# Mutating a minibinder against an Oligella DUF2066 protein

The target is a DUF2066 domain-containing protein from Oligella.

Target sequence: MRLTLNDCRALLVLLLMMASTLGRASEIEQGATMVAHEVSQRLSLELREKVFQGQVFSQALSAWQVSSETDFSNLLRRLAKQSVFQQYHSIGNVIILSGELGKYSLLLQLERINFDAYQGLLSVMPATPFAFHTSSSAPLYTHLVNEFKGLSPQRLAWLPSSSLLLMNIQSDNQRSQQIYFDAMDIASFQQQLENNLILAGWERSNSTEFGLSLWSKQERQVRLYYSAQAEGTALYVLSDDLSKDRYEITDQ

Starting binder: MDEEEIKELYKQIHQYAEKLIEEERKMDDDDDDDDDRRRRRRRERRFLELIDKLIDVALTLYKRAS

This is the structural model for those sequences.
Amino acid sequence: MRLTLNDCRALLVLLLMMASTLGRASEIEQGATMVAHEVSQRLSLELREKVFQGQVFSQALSAWQVSSETDFSNLLRRLAKQSVFQQYHSIGNVIILSGELGKYSLLLQLERINFDAYQGLLSVMPATPFAFHTSSSAPLYTHLVNEFKGLSPQRLAWLPSSSLLLMNIQSDNQRSQQIYFDAMDIASFQQQLENNLILAGWERSNSTEFGLSLWSKQERQVRLYYSAQAEGTALYVLSDDLSKDRYEITDQ
Amino acid sequence: MDEEEIKELYKQIHQYAEKLIEEERKMDDDDDDDDDRRRRRRRERRFLELIDKLIDVALTLYKRAS
């Protein structure tokens, strides 16, 4: 089989796009990892398994399990000797800390599992949205507001156009969580959405164990939860390989 | 929305995203017997309550941005 000039150009463009994407993701991930290690050392936390790498509304997020073998008094003493975490509150046996280090925003959630042990999650995002980090603040906040208003290209294509995107979590392992709101009543919304899924080639599974409606198309799966609200319907979507459904060809 | 409101929205998005990531991980950790199934149903209920709280906050912020 012989490659044409157009085939070679297409392959080159694809390789360049892949290399560019990997380069930016690597820099953001490396910076978040360096920050996570630095914070863990300052608080004598063990930085354990990385449990998430991906995006929240196109903003990079990294998360690690953490643990500490210390009592509460010693933990408070270490927190008093650092300036990274500036906000603290507790809910029961859970401590929630937020702060910044360099260009990164950090959240640390620690749960007391016994008198001398804590475990939890450390997550790191850019302190400001990267997509709009220019000399003008208007493009920076316009992008975030547009994604929040549901004008993001990351919307699921089979959703009614009336649906608002409230949360968008996209993992690098092709799993995602999304939350939508629609003013439609739950019966009408569910009927329209499921008709759209059928027209897009999805099939509903008869089995569900957690009250989530399971749909599949080839090797892709979505799990749906409909929540009746006073002013409409909320939808939670847990997807595997959902990024392919958001792909669109854009005329330029 | 002014710049301070957008910064607060961004921080709230981070907080709710972290909670959703953790709760989804707990749901995936369900390969044990009956005790894990009861804990799983309890986690599912808590997760749905988190979704309801997020909806209220996000709709309020969306209305301000409009």
């Amino acid at each position: 089989m012989r490659l044409t000039l157009n085939d070679c150009r297409a392959l080159l463009v694809l390789l360049l796009m892949m290399a560019s994407t990997l380069g930016r993701a690597s820099e953001i991930e490396q910076g978040a990892t360096m920050v996570a290690h630095e914070v863990s050392q300052r608080l004598s936390l063990e930085l354990r398994e990385k449990v998430f790498q991906g995006q929240v509304f196109s903003q990079a997020l990294s998360a690690w399990q953490v643990s500490s073998e210390t009592d509460f008094s010693n933990l408070l003493r270490r927190l008093a000797k650092q300036s990274v975490f500036q906000q603290y509150h507790s809910i029961g046996n859970v401590i929630i800390l937020s702060g910044e280090l360099g260009k990164y925003s950090l959240l640390l959630q620690l749960e007391r599992i016994n008198f001398d042990a804590y475990q939890g999650l450390l997550s790191v995002m850019p302190a400001t949205p990267f997509a709009f980090h220019t000399s003008s603040s208007a493009p920076l906040y316009t992008h975030l507001v547009n994604e929040f208003k549901g004008l993001s290209p990351q919307r699921l294509a089979w959703l009614p156009s009336s649906s608002l995107l409230l949360m968008n979590i996209q993992s690098d392992n092709q799993r995602s969580q999304q939350i939508y709101f629609d003013a439609m009543d739950i019966a009408s919304f569910q009927q329209q959405l499921e008709n759209n899924l059928i027209l897009a080639g999805w099939e509903r599974s008869n089995s569900t164990e957690f009250g989530l409606s399971l749909w599949s198309k080839q090797e892709r799966q979505v799990r749906l939860y409909y929540s009746a609200q006073a002013e409409g319907t909320a939808l939670y979507v847990l997807s595997d390989d959902l990024s392919k459904d958001r792909y669109e060809i854009t005329d330029q | 929305m002014d710049e301070e409101e957008i910064k607060e929205l961004y921080k709230q998005i981070h907080q709710y995203a972290e909670k959703l990531i953790e709760e989804e991980r707990k749901m995936d950790d369900d390969d044990d017997d009956d005790d894990d199934r009861r804990r799983r149903r309890r986690r599912e209920r808590r997760f749905l309550e988190l979704i309801d709280k997020l909806i209220d906050v996000a709709l309020t912020l969306y209305k301000r941005a409009s």

Every structure and binding outcome here comes from computation, not laboratory measurement.

## Glutamate 3 to leucine, histidine 14 to methionine

In the starting binder's first helix, Glu3 has no lasting target contact, while His14 hydrogen-bonds to target Ser105 and Ser123 and lies against Leu107 and Met125. Changing them to leucine and methionine lowers predicted affinity. The binder shifts, with Leu3 reaching target Phe132 and Met14 finding no stable partner. Either mutation could be responsible.

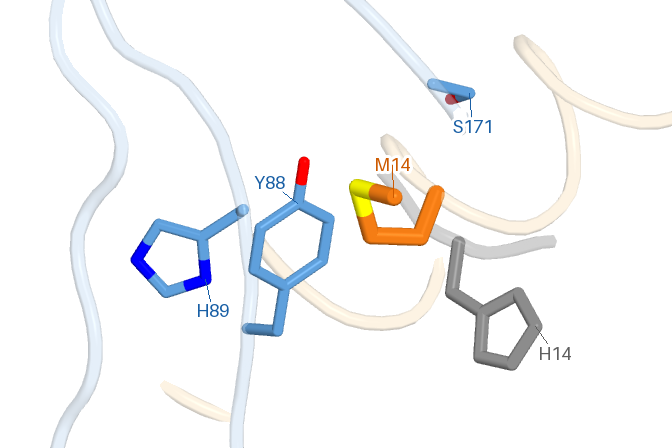
Histidine 14 to methionine near target Tyr88, His89 and Ser171, with the old binder overlaid on the new pose (old side chain gray, new orange, target blue). Only one of the repeated predictions is pictured each time, with dashes for its possible hydrogen bonds; a bond that most other predictions lack is treated as absent in the text.

## Histidine 14 to methionine

This mutant replaces only His14, removing its hydrogen bonds to the target serines. The modelled interaction gets stronger, and this becomes the working design. Met14 rests on target Val56, a nonpolar partner that probably suits its flexible, greasy side chain. The comparison implicates Leu3 in the previous result.

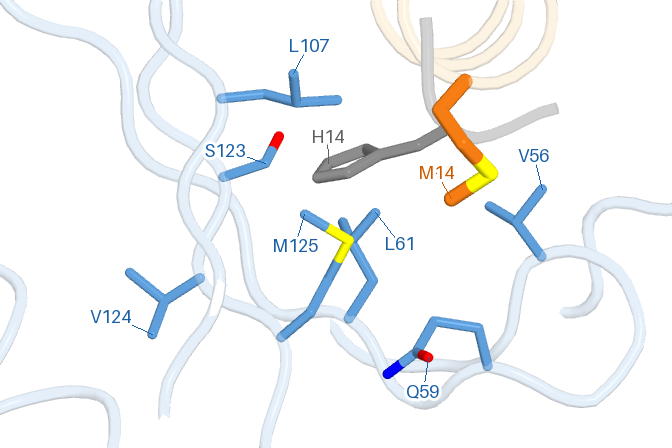
Histidine 14 to methionine, with target Val56, Gln59, Leu107 and Ser123.

## Glutamate 3 to arginine

In the working design, Glu3 hydrogen-bonds to target Ser136 and touches Ser137. Arginine here is predicted to be damaging. It bonds to the backbone of target Ser135 instead, and binder Ala17 loses target Val56 and Met167. Both replacements of Glu3 may disturb how the helix sits.

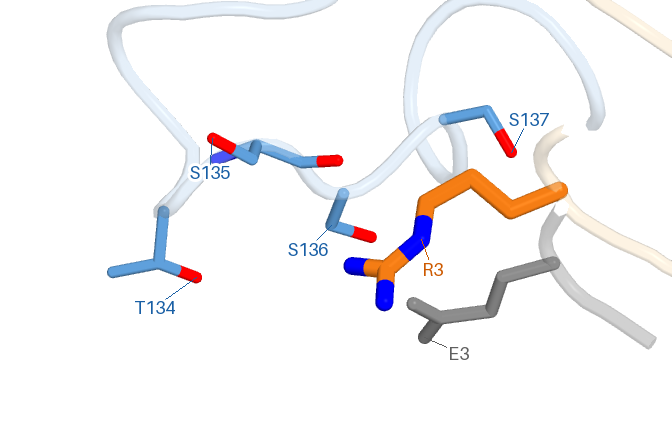
Glutamate 3 to arginine, with target Ser135, Ser136 and Ser137.

## Lysine 7 to arginine, isoleucine 21 to valine

Binder Lys7 bonds to the backbone of target Ser135, and Ile21 sits against target Phe52 and Ile169. With arginine and valine in their places, predicted affinity falls. Arg7 moves to target Leu140, while the shorter Val21 keeps only Phe52. Their effects cannot be separated here.

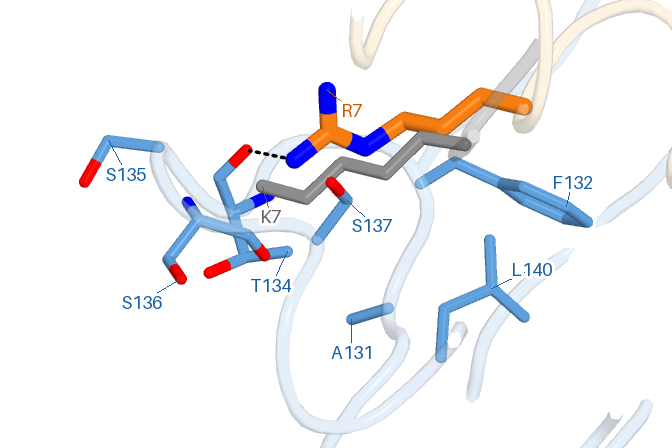
Lysine 7 to arginine, with target Ser135, Ser137 and Leu140.

## Phenylalanine 47 to tyrosine

Phe47, in the binder's second helix, lies against target Phe210 and Tyr236. The tyrosine mutant is a poorer predicted binder. Its ring keeps Phe210 but trades Tyr236 for Leu212, suggesting that the added hydroxyl displaces it from a useful aromatic contact.

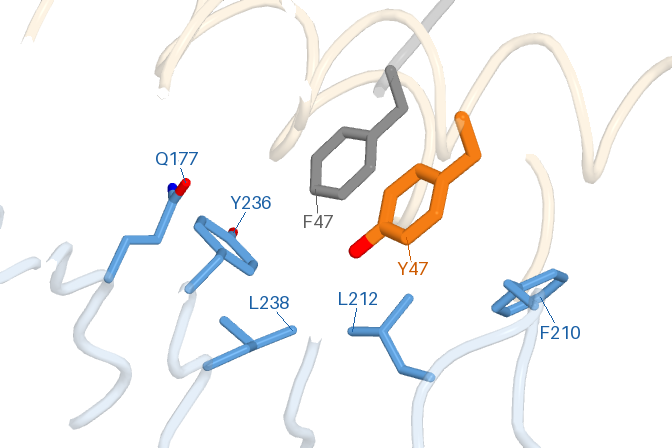
Phenylalanine 47 to tyrosine, with target Phe210, Leu212 and Tyr236.

## Aspartate 28 to glutamate

Binder Asp28 forms a salt bridge with target Arg175. Lengthening it to glutamate is predicted to be tolerated, and the working design stays unchanged. The bridge survives, so either acid apparently reaches its partner.

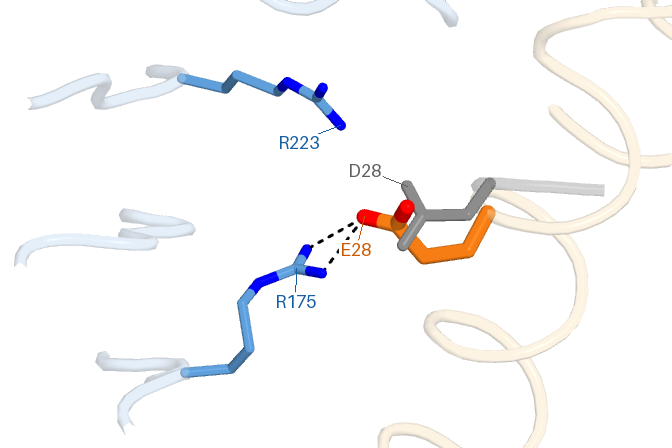
Aspartate 28 to glutamate, with target Arg175 and Arg223.

## Aspartate 28 to arginine, serine 66 to phenylalanine

Arginine now replaces the bridging Asp28, and phenylalanine replaces the binder's terminal Ser66, which has no regular target contact. Predicted affinity rises, and both mutations enter the working design. Arg28 lies against target Arg175 despite their like charges, while Phe66 meets target Val145, Phe148 and Lys149. Covering that largely hydrophobic patch plausibly helps, but neither mutation can be credited alone.

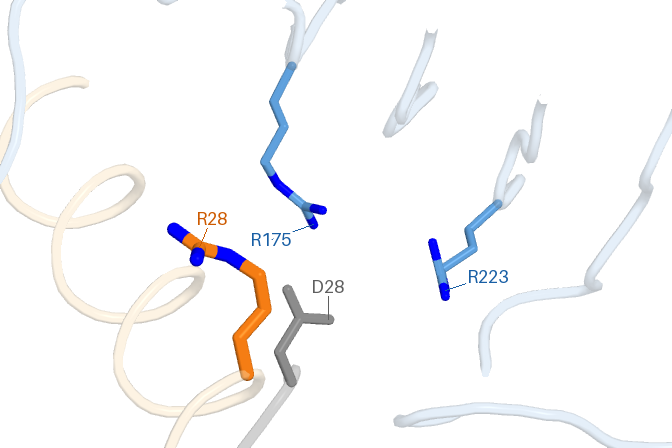
Aspartate 28 to arginine, with target Arg175 and Arg223.

## Lysine 7 to arginine, arginine 25 to lysine

Binder Lys7 now touches target Leu140, and Arg25 touches target Val51. Exchanging these basic residues makes the modelled interaction weaker. Lys25 forms a salt bridge with target Glu49, but Arg7 only grazes Leu140 and its neighbours. Arg7 appears in both this and an earlier weaker mutant, making it a suspect, though it is never tested alone.

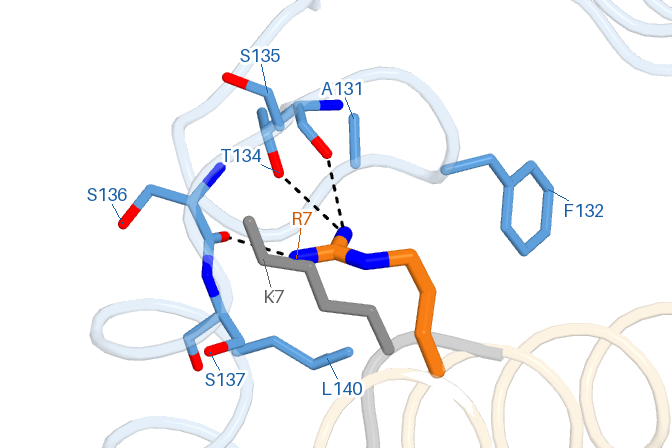
Lysine 7 to arginine, with target Ala131, Phe132 and Leu140.

## Glutamate 24 to leucine, arginine 46 to aspartate

Binder Glu24 and Arg46 form salt bridges with target Arg175 and Glu111, respectively. Substituting leucine and aspartate is predicted to be damaging. Leu24 touches target Arg175 and Leu238 without pairing charges, and Asp46 has no consistent partner. Losing either bridge could explain the result.

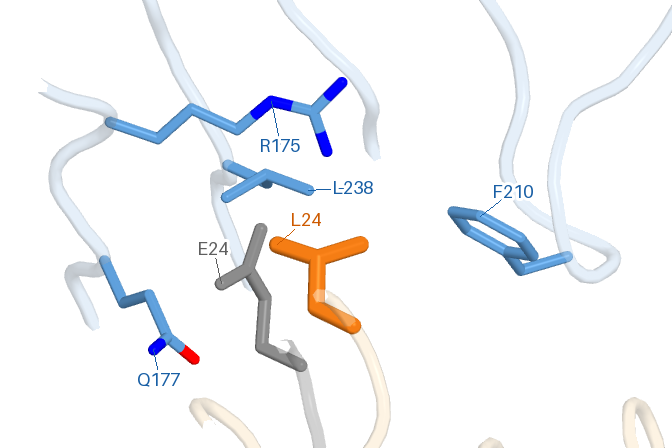
Glutamate 24 to leucine, with target Arg175, Gln177 and Leu238.

## Glutamine 12 to asparagine

Binder Gln12 makes no sustained contact with the target. With asparagine, predicted affinity is lower. Asn12 makes none either, so local contacts offer no explanation, although asparagine generally supports helices less well.

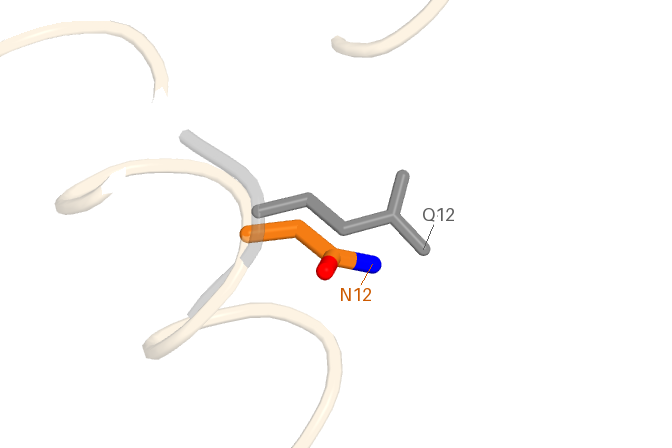
Glutamine 12 to asparagine, with no target residue near enough to draw.

## Arginine 28 to methionine

Binder Arg28 sits against the similarly charged target Arg175. Changing it to methionine gives a poorer predicted binder. Met28 keeps the contact without the like charge, so the contacts do not explain the decline. Apparent repulsion is an unreliable guide here.

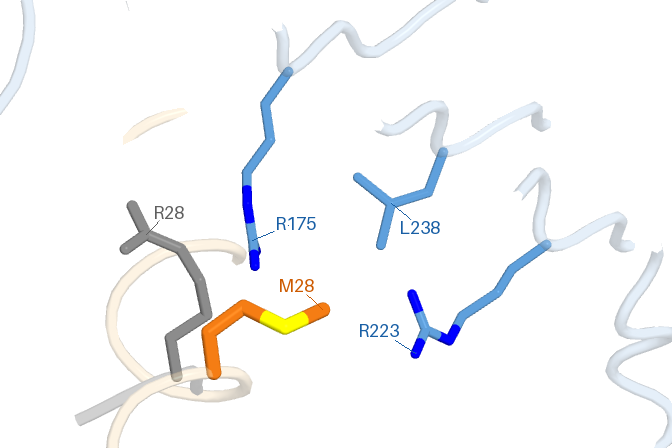
Arginine 28 to methionine, with target Arg175, Arg223 and Leu238.

## Aspartate 31 to tyrosine

Asp31, late in the binder's first helix, has no persistent target partner. Tyrosine leaves predicted affinity about the same and is not kept. It reaches target Glu209 and Phe210, but this extra contact with a loop seems to add little.

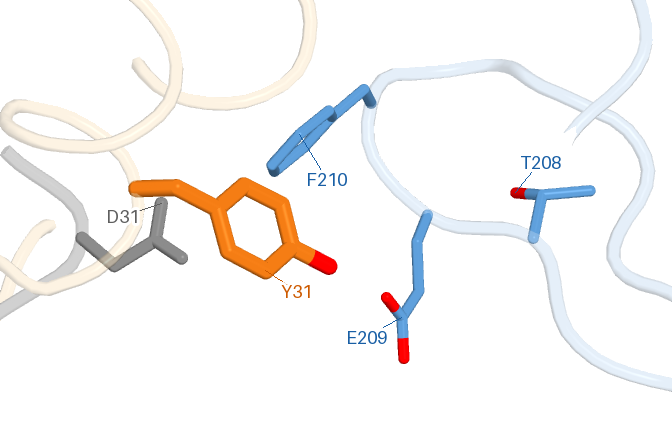
Aspartate 31 to tyrosine, with target Thr208, Glu209 and Phe210.

## Lysine 11 to leucine, leucine 20 to phenylalanine

Binder Lys11 hydrogen-bonds to target Gln87, while Leu20 brushes target Ile169, Gln177 and Tyr236. With leucine at 11 and phenylalanine at 20, the modelled interaction gets weaker. They rest on target Ser98 and Tyr236, respectively. That may not repay the lost Gln87 bond, or binder Glu18's lost bond to the target Ser123 backbone.

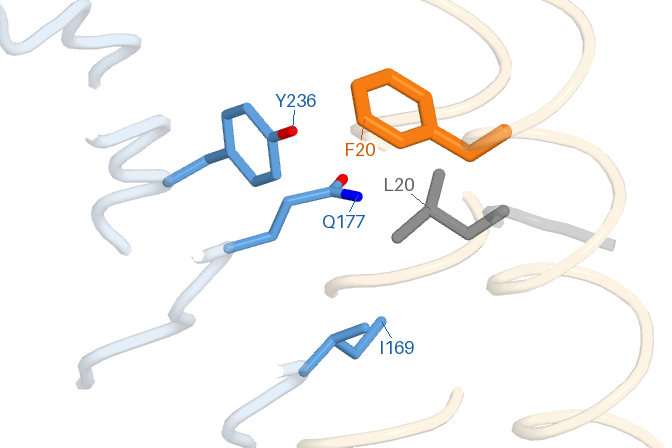
Leucine 20 to phenylalanine, with target Ile169, Gln177 and Tyr236.

## Phenylalanine 47 to leucine

Leucine replaces binder Phe47, whose ring lies against target Tyr236. Predicted affinity falls. Leu47 scarcely reaches Tyr236, so both replacements at this position loosen the same contact. Phenylalanine's size and shape probably matter beyond simple hydrophobicity.

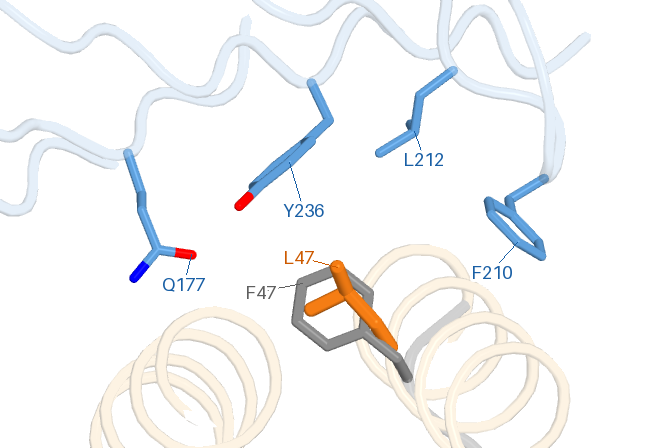
Phenylalanine 47 to leucine, with target Phe210, Leu212 and Tyr236.

## Isoleucine 21 to alanine

Binder Ile21 contacts target Phe52 and Ile169. Trimming it to alanine is predicted to be tolerated, though it is not carried forward. Ala21 only skims target Val51 and Phe52, while binder Met14 and Glu18 gain target Leu61, perhaps compensating. Bulk seems dispensable here, adding suspicion to Arg7 in the earlier Val21 mutant.

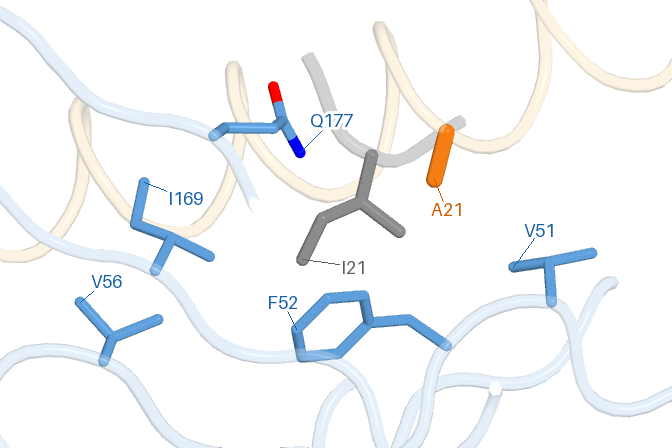
Isoleucine 21 to alanine, with target Val51, Phe52 and Ile169.

## Methionine 27 to tyrosine

Binder Met27 rests on target Phe210. With tyrosine, predicted affinity is lower. Tyr27 touches target Glu209 as well as Phe210, but binder Glu18 loses contacts with target Leu107, Gln109 and the Ser123 backbone. The rigid ring may nudge the helix out of position.

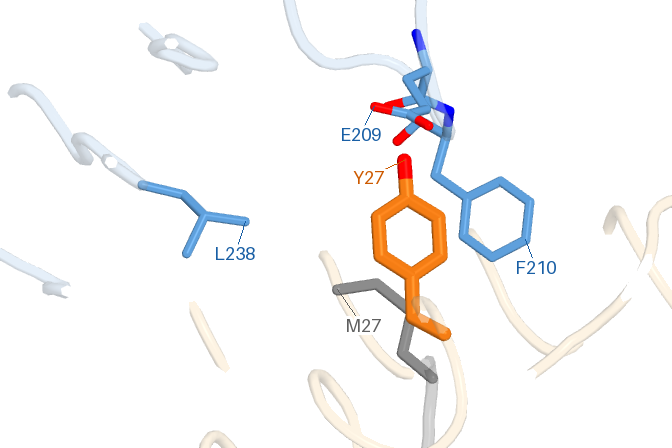
Methionine 27 to tyrosine, with target Glu209, Phe210 and Leu238.

## What this target wants from a binder

The best design carries histidine 14 to methionine, aspartate 28 to arginine and serine 66 to phenylalanine. It is a better predicted binder than the start, with a confidently modelled interface.

Final binder: MDEEEIKELYKQIMQYAEKLIEEERKMRDDDDDDDDRRRRRRRERRFLELIDKLIDVALTLYKRAF

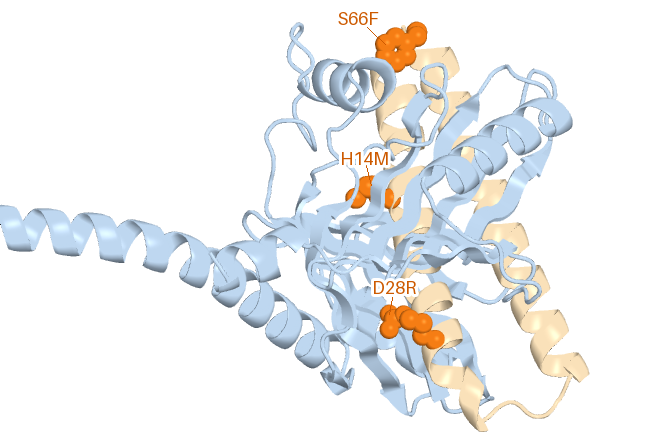
The final complex, with the target pale blue, the binder pale orange and the mutated side chains as orange spheres.

The predictions favor nonpolar side chains along both binder helices, notably methionine at 14 against target Val56, methionine at 27 against target Phe210, and phenylalanine at 47 against target Tyr236. Binder Leu54, Ile55, Ala58 and Leu59, all untested, cover target Leu166, Met167, Ile179 and Phe181. Leu61, Tyr62 and Phe66 gather around target Phe148, although Phe66 is supported only jointly with Arg28.

The favored design also keeps polar anchors: binder Lys11 with target Gln87, Glu18 with target Gln109 and Ser123, Glu24 with target Arg175, and Arg46 with target Glu111. Their individual contributions remain unresolved, but mutants that lose Glu18's bond to the Ser123 backbone are consistently poorer predicted binders.

Binder positions 21 and 31 appear to allow some variation. The predictions argue against leucine or arginine at 3, asparagine at 12, tyrosine at 27, methionine at 28, tyrosine or leucine at 47 and, less certainly, arginine at 7.